The target is TagH from Flavonifractor plautii, the ATP-binding protein of a teichoic acid exporter; this sequence may be just one domain of it. The site is a run of largely hydrophobic strands with their neighboring loops and helices.

Target sequence: MEPTGGSIERHGKIAALLELASGFDTELTVRENAYLRGAMLGYTRKFMDETYDSIIEFAELGRFQDRAFKQLSSGMKSRLAFSIASLVQPDILILDEVLSVGDGAFQKKSQEKILELLRGGVTTIFVSHSLGSVRSICNKVLWMEHGRQIAFGDTQHVTAVYERYLNKELSLEEAKQLFAEQDEAVG

Starting binder, 64 residues with a strand between two helices: QPPRSRRERIVEQVVRVLEEYSDDGARFVVIDPGDEDDEDASEDALKAFIRDLVDALEELRRRQ

All structures here are computed, and every call on binding is a prediction rather than a measurement. Residues written like H146 belong to the target; binder residues go by position. Each mutant is built on the current lead, initially the starting design, and compared with it.

The first mutant has R to Y at position 9 and D to E at position 35. The arginine, in the first helix, hydrogen-bonds to the backbone of H146 and G147, and the loop aspartate bonds to H146. Following these edits, the target is predicted to be bound less well. No reliable pose emerges, so disrupted bonding to that target loop is only a guess.

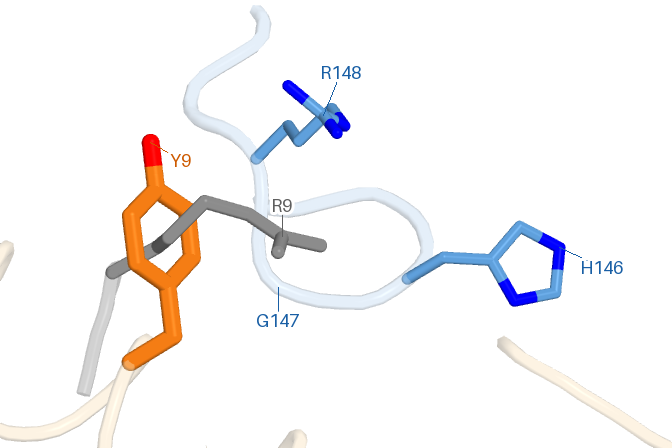
R to Y at position 9 near H146, G147 and R148, with the old side chain gray, the new one orange and target residues blue. Here and below, any dashes link polar atoms that lie close in one sampled model; some don't hold up in repeat predictions, and the text doesn't count them.

Next come Q to N at position 13 and G to D at position 25. The helical glutamine lies against L142 and M144 and bonds to Q149; the loop glycine's backbone pairs with G121. When these are modeled, the complex is essentially unaffected. The shorter asparagine keeps only M144, while position 25 switches its backbone bond to N139, perhaps compensating.

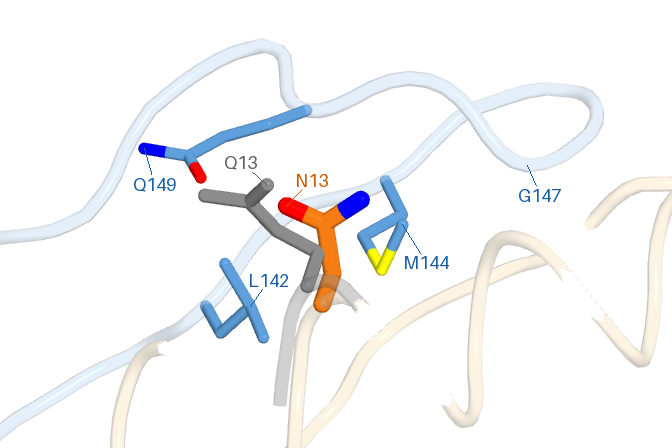
Q to N at position 13, with L142, M144 and Q149.

Now take Y to F at position 21, where the helix touches F152, and D to Q at position 32, whose loop aspartate sits near the like-charged E145 and bonds to the H146 and G147 backbone. Effect on affinity: little or none expected. Phenylalanine still meets F152, suggesting the hydroxyl is dispensable, and glutamine bonds to Y162 instead.

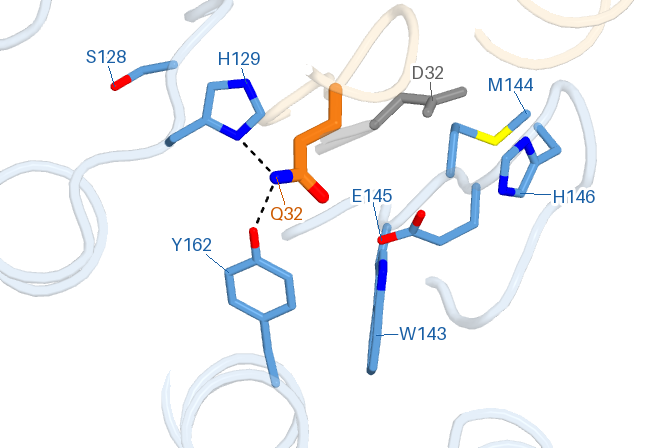
D to Q at position 32, with E145, H146 and Y162.

Another mutant pairs R to E at position 6, beside H146, with I to P at position 31. The isoleucine, just past the strand, contacts V141 and Y162 and pairs its backbone with L142 and M144. Predicted affinity improves, and this becomes the current lead. Glutamate stays against H146. Proline, lacking a backbone NH, gives up the pairing and rests on M144, while the valine at position 29 gains L131 and V134. The strand may be seated better, though neither edit is tested alone.

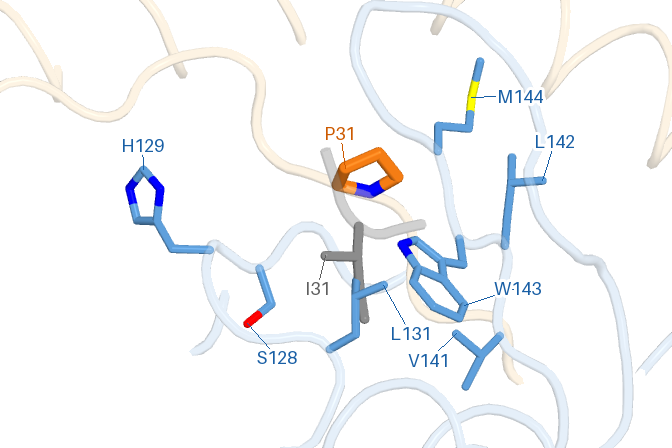
I to P at position 31, with V141, L142 and M144.

Then there is F to L at position 28, a strand residue against K140 and F152, with R to F at position 61, which only grazes H11, I14 and I92 from the second helix. The model suggests these greatly hinder recognition of the target. Leucine keeps its predecessor's contacts, and the new phenylalanine lies against G12, I14, D91 and I92. Position 30 loses I125 and V127, so the bulky ring may be shifting the binder.

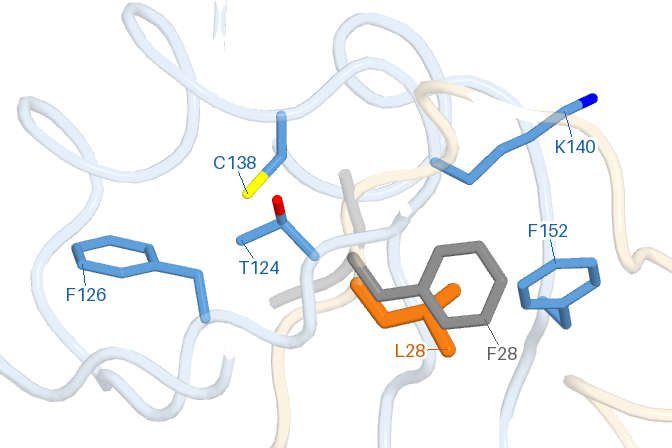
F to L at position 28, with K140 and F152.

The next edits are E to R at position 6, still beside H146, and R to W at position 27. That strand arginine lies along L118, T124 and C138, bonds to the I137 backbone, and pairs with N139 and K140. The predicted verdict is reduced binding. Position 6 adds G147, but tryptophan loses the I137 bond and the pairing. A rigid ring probably fits here less well than a flexible chain.

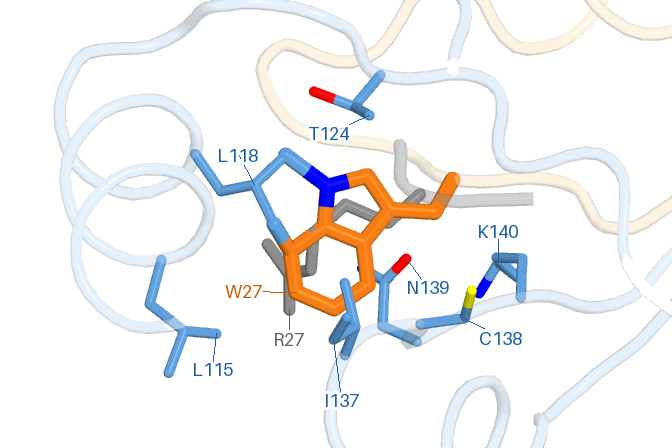
R to W at position 27, with L118, I137, N139 and K140.

F to L at position 28, against K140 and F152, returns with D to G at position 32. In the current lead, the aspartate contacts V127 and bonds to S128 and H129. With these edits, the target should be bound more weakly, by prediction. Leucine adds V141 and L142, but glycine hardly reaches the target, making the lost bonds and a floppier loop the likelier cause.

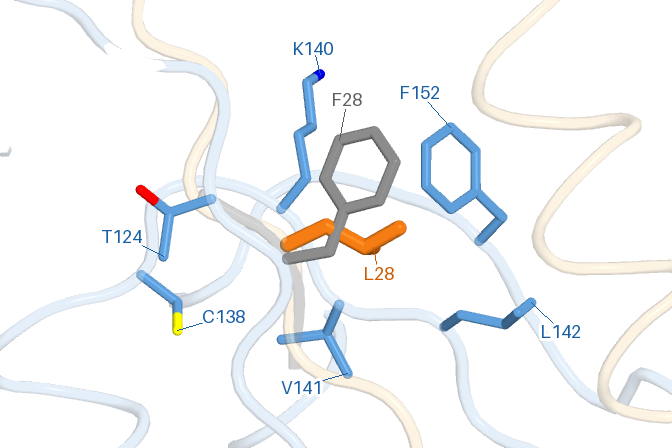
F to L at position 28, with K140, V141, L142 and F152.

Consider V to A at position 29 and L to R at position 46. The strand valine contacts F126, L131, V134, C138 and V141; the leucine, in the second helix, meets L18, D96 and V127. When modeled, the complex is stabilized, and both edits carry forward. Alanine keeps V134, C138, V141 and the backbone pairing with K140 and L142, while arginine just brushes L18 and D96. Fewer contacts don't explain the gain, though a small side chain might ease crowding, and positive charge might suit D96.

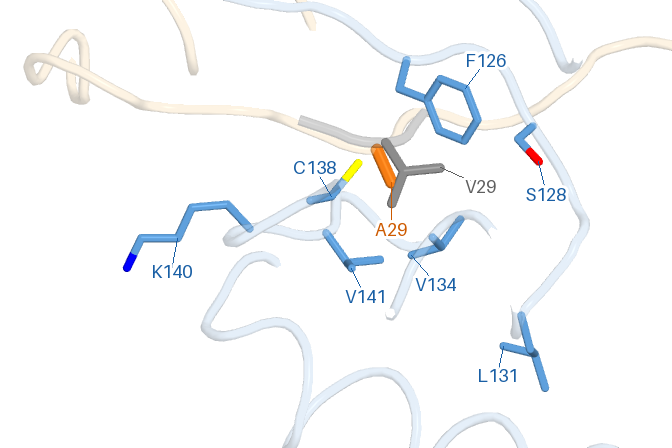
V to A at position 29, with V134, C138 and V141.

Back in the first helix, we have R to W at position 9, which bonds to the H146 and G147 backbone, and I to V at position 10, which rests on M144. Expected effect on affinity: strongly detrimental. Tryptophan keeps only G147, valine scarcely reaches M144, and position 13 loses L142 and its Q149 bond. The helix seems to lose its grip.

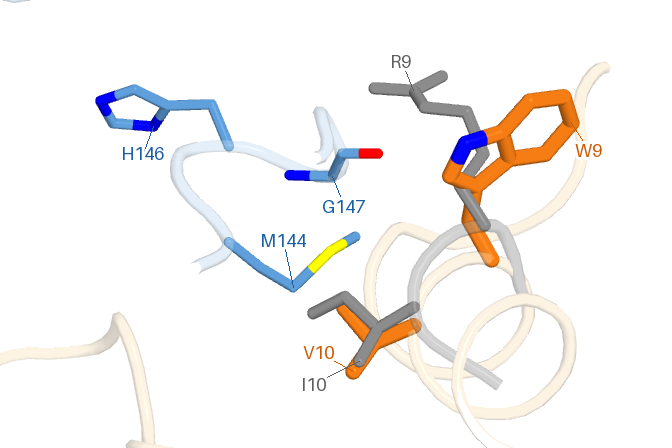
R to W at position 9 and I to V at position 10, with M144, H146 and G147.

Another mutant combines R to H at position 9, bonded to that same loop, with A to M at position 29, tucked against V134, C138 and V141. Predicted affinity worsens sharply. Histidine touches G147 without hydrogen-bonding, and methionine trades C138 for S128. Lost reach at one position or excess bulk at the other could be responsible.

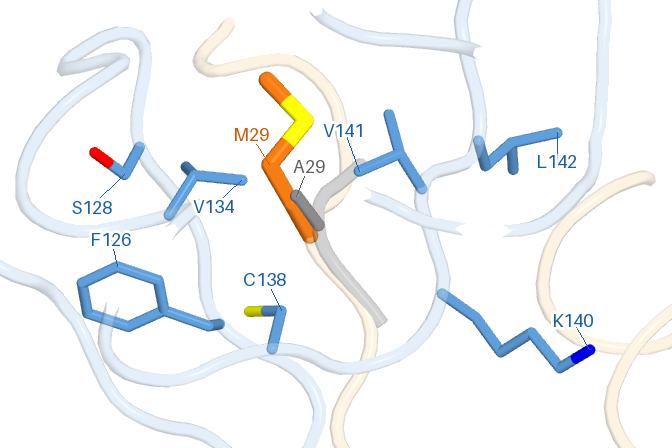
A to M at position 29, with S128, V134, C138 and V141.

Next are F to M at position 28, against K140 and F152, and F to N at position 49, where the second helix covers V127. The model suggests recognition is badly hindered. There is no trustworthy pose to inspect, but a small polar asparagine is plausibly poor cover for a hydrophobic valine.

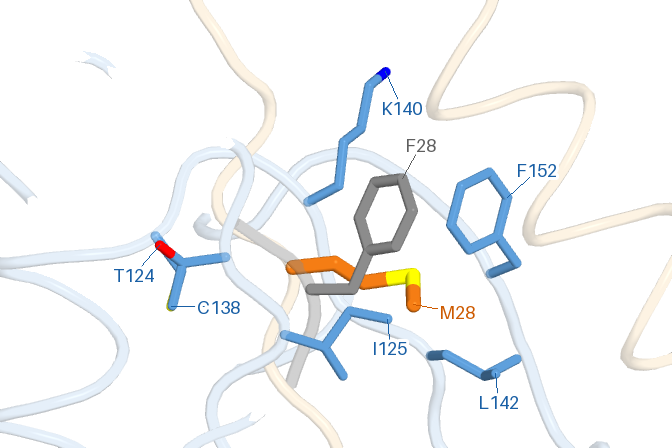
F to M at position 28, with K140 and F152.

Now try R to K at position 9, the partner of H146 and G147, and L to H at position 18, which meets I125 from the first helix. The computed verdict is greatly reduced binding, again without a dependable pose. Lysine keeps the charge but lacks arginine's forked hydrogen-bonding tip, and histidine brings polarity to a greasy contact; either might matter.

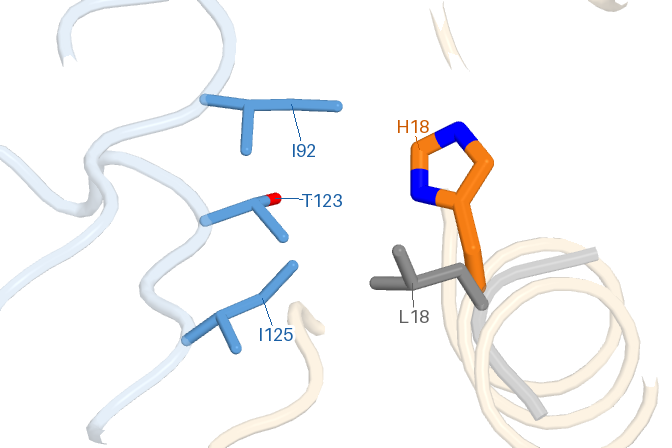
L to H at position 18, laid onto the earlier design's pose, with I92, T123 and I125.

The next mutant has A to D at position 26, a loop residue whose backbone pairs with T124, and F to L at position 28, against K140 and F152. Following these edits, the target is predicted to be bound better, giving a new current lead. Aspartate keeps the pairing, bonds to N139 and forms a salt bridge with K140; leucine adds V141. Since this leucine also appears in weaker mutants, the aspartate is the likelier contributor, although it is never isolated.

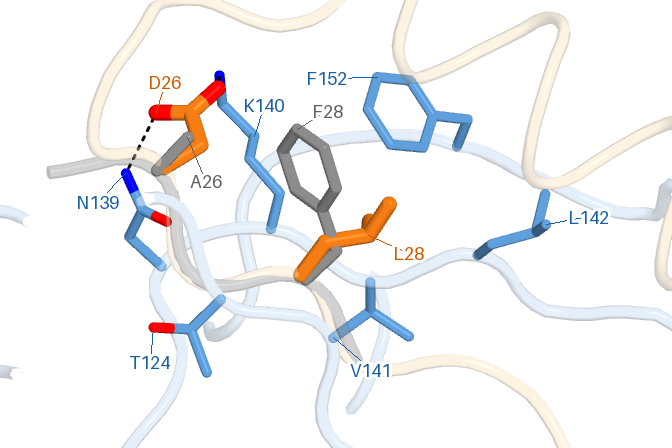
A to D at position 26 and F to L at position 28, with N139, K140, V141 and F152.

Then come Q to S at position 13, which touches L142 and M144 and bonds to Q149, and V to M at position 30, a strand residue on I125 and V127. In the model, the complex is heavily destabilized. Serine keeps only M144. Methionine preserves valine's contacts, but positions 49 and 50 lose V127. Since asparagine's similar losses at position 13 were tolerated, I suspect methionine is displacing the second helix.

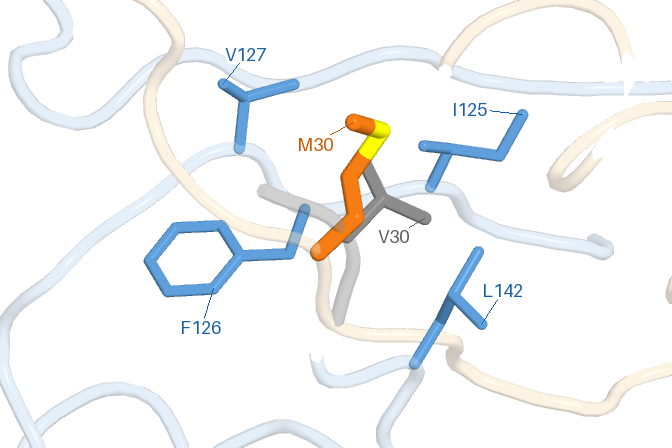
V to M at position 30, with I125, F126 and V127.

Another pair is R to K at position 27, along L118, T124 and I137, and R to K at position 61, against I92. Effect on affinity: essentially none expected, so the current lead stays. The strand lysine keeps the N139 and K140 pairing and bonds to the V122 backbone; the other adds H11. Either long, basic side chain seems to serve.

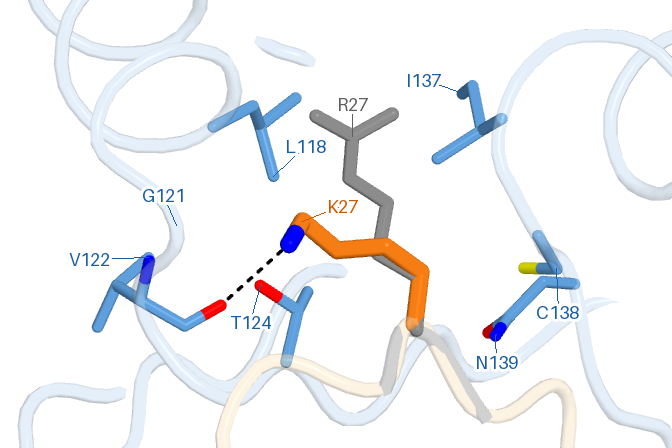
R to K at position 27, with L118, V122, T124 and N139.

Take L to Y at position 28, against K140, V141 and F152, and R to L at position 46, beside L18 and D96. Predicted affinity falls steeply. Tyrosine swaps V141 for T123, position 46 regains V127, and positions 14 and 17 lose L142. Phenylalanine fit at position 28 earlier, so the hydroxyl may be awkward, or the charge at position 46 may be missed.

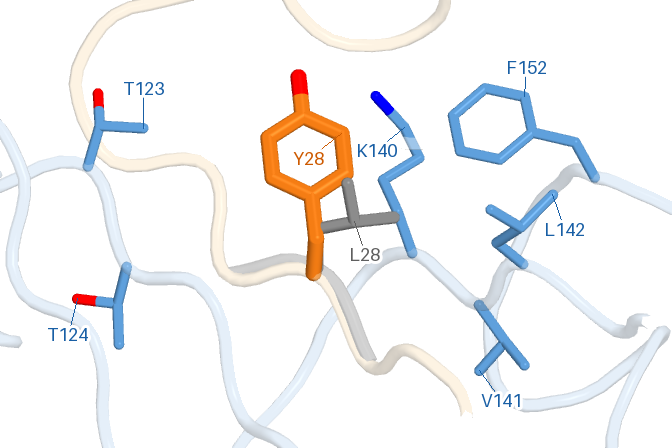
L to Y at position 28, with T123, K140, V141 and F152.

Now consider D to R at position 26, which bonds to N139 and K140, and L to M at position 57, where the second helix meets I14 and I92. The model suggests these hinder recognition. Methionine adds I125, but arginine turns to T123, abandoning the N139 bond and the salt bridge. Reversing the charge beside K140 is the probable cost.

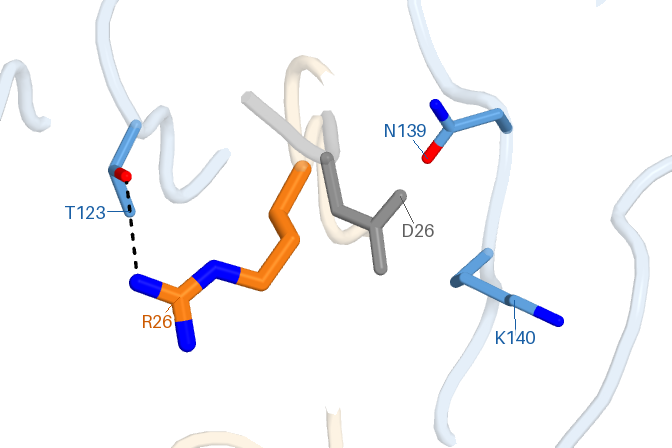
D to R at position 26, with T123, N139 and K140.

The best design overall is predicted to bind far better than the start, with a confidently modeled interface. It carries R to E at position 6, A to D at position 26, F to L at position 28, V to A at position 29, I to P at position 31 and L to R at position 46.

Final sequence: QPPRSERERIVEQVVRVLEEYSDDGDRLAVPDPGDEDDEDASEDARKAFIRDLVDALEELRRRQ

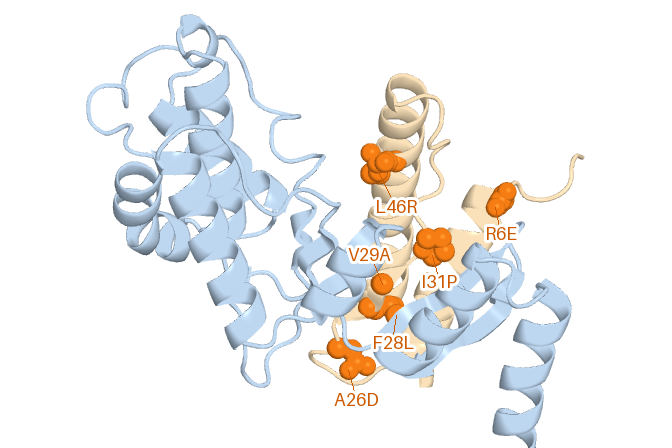
The final complex, with the target pale blue, the binder pale orange and side chains that differ from the start as orange spheres.

Because the edits come in pairs, preferences at single positions remain inferences. The predictions favor a binder strand whose backbone pairs with T124, F126 and S128 on one side and N139, K140 and L142 on the other. Along it, they favor an acid at position 26 for K140, arginine or lysine at 27, leucine or phenylalanine at 28, alanine at 29 and valine at 30, then proline at 31 and a polar side chain at 32.

In the helices, they favor arginine at position 9 for the H146 and G147 backbone, and hydrophobic residues at 10, 49, 50 and 57 to cover M144, V127, I94 and I92. Glutamate at 6 and arginine at 46 accompany gains for less clear reasons. Every mutant that replaces the arginine at 9 is predicted to be weaker. The predictions also argue against positive charge at 26, large rings at 27 or 61, methionine at 28 to 30, glycine at 32, and polar residues at 18 or 49.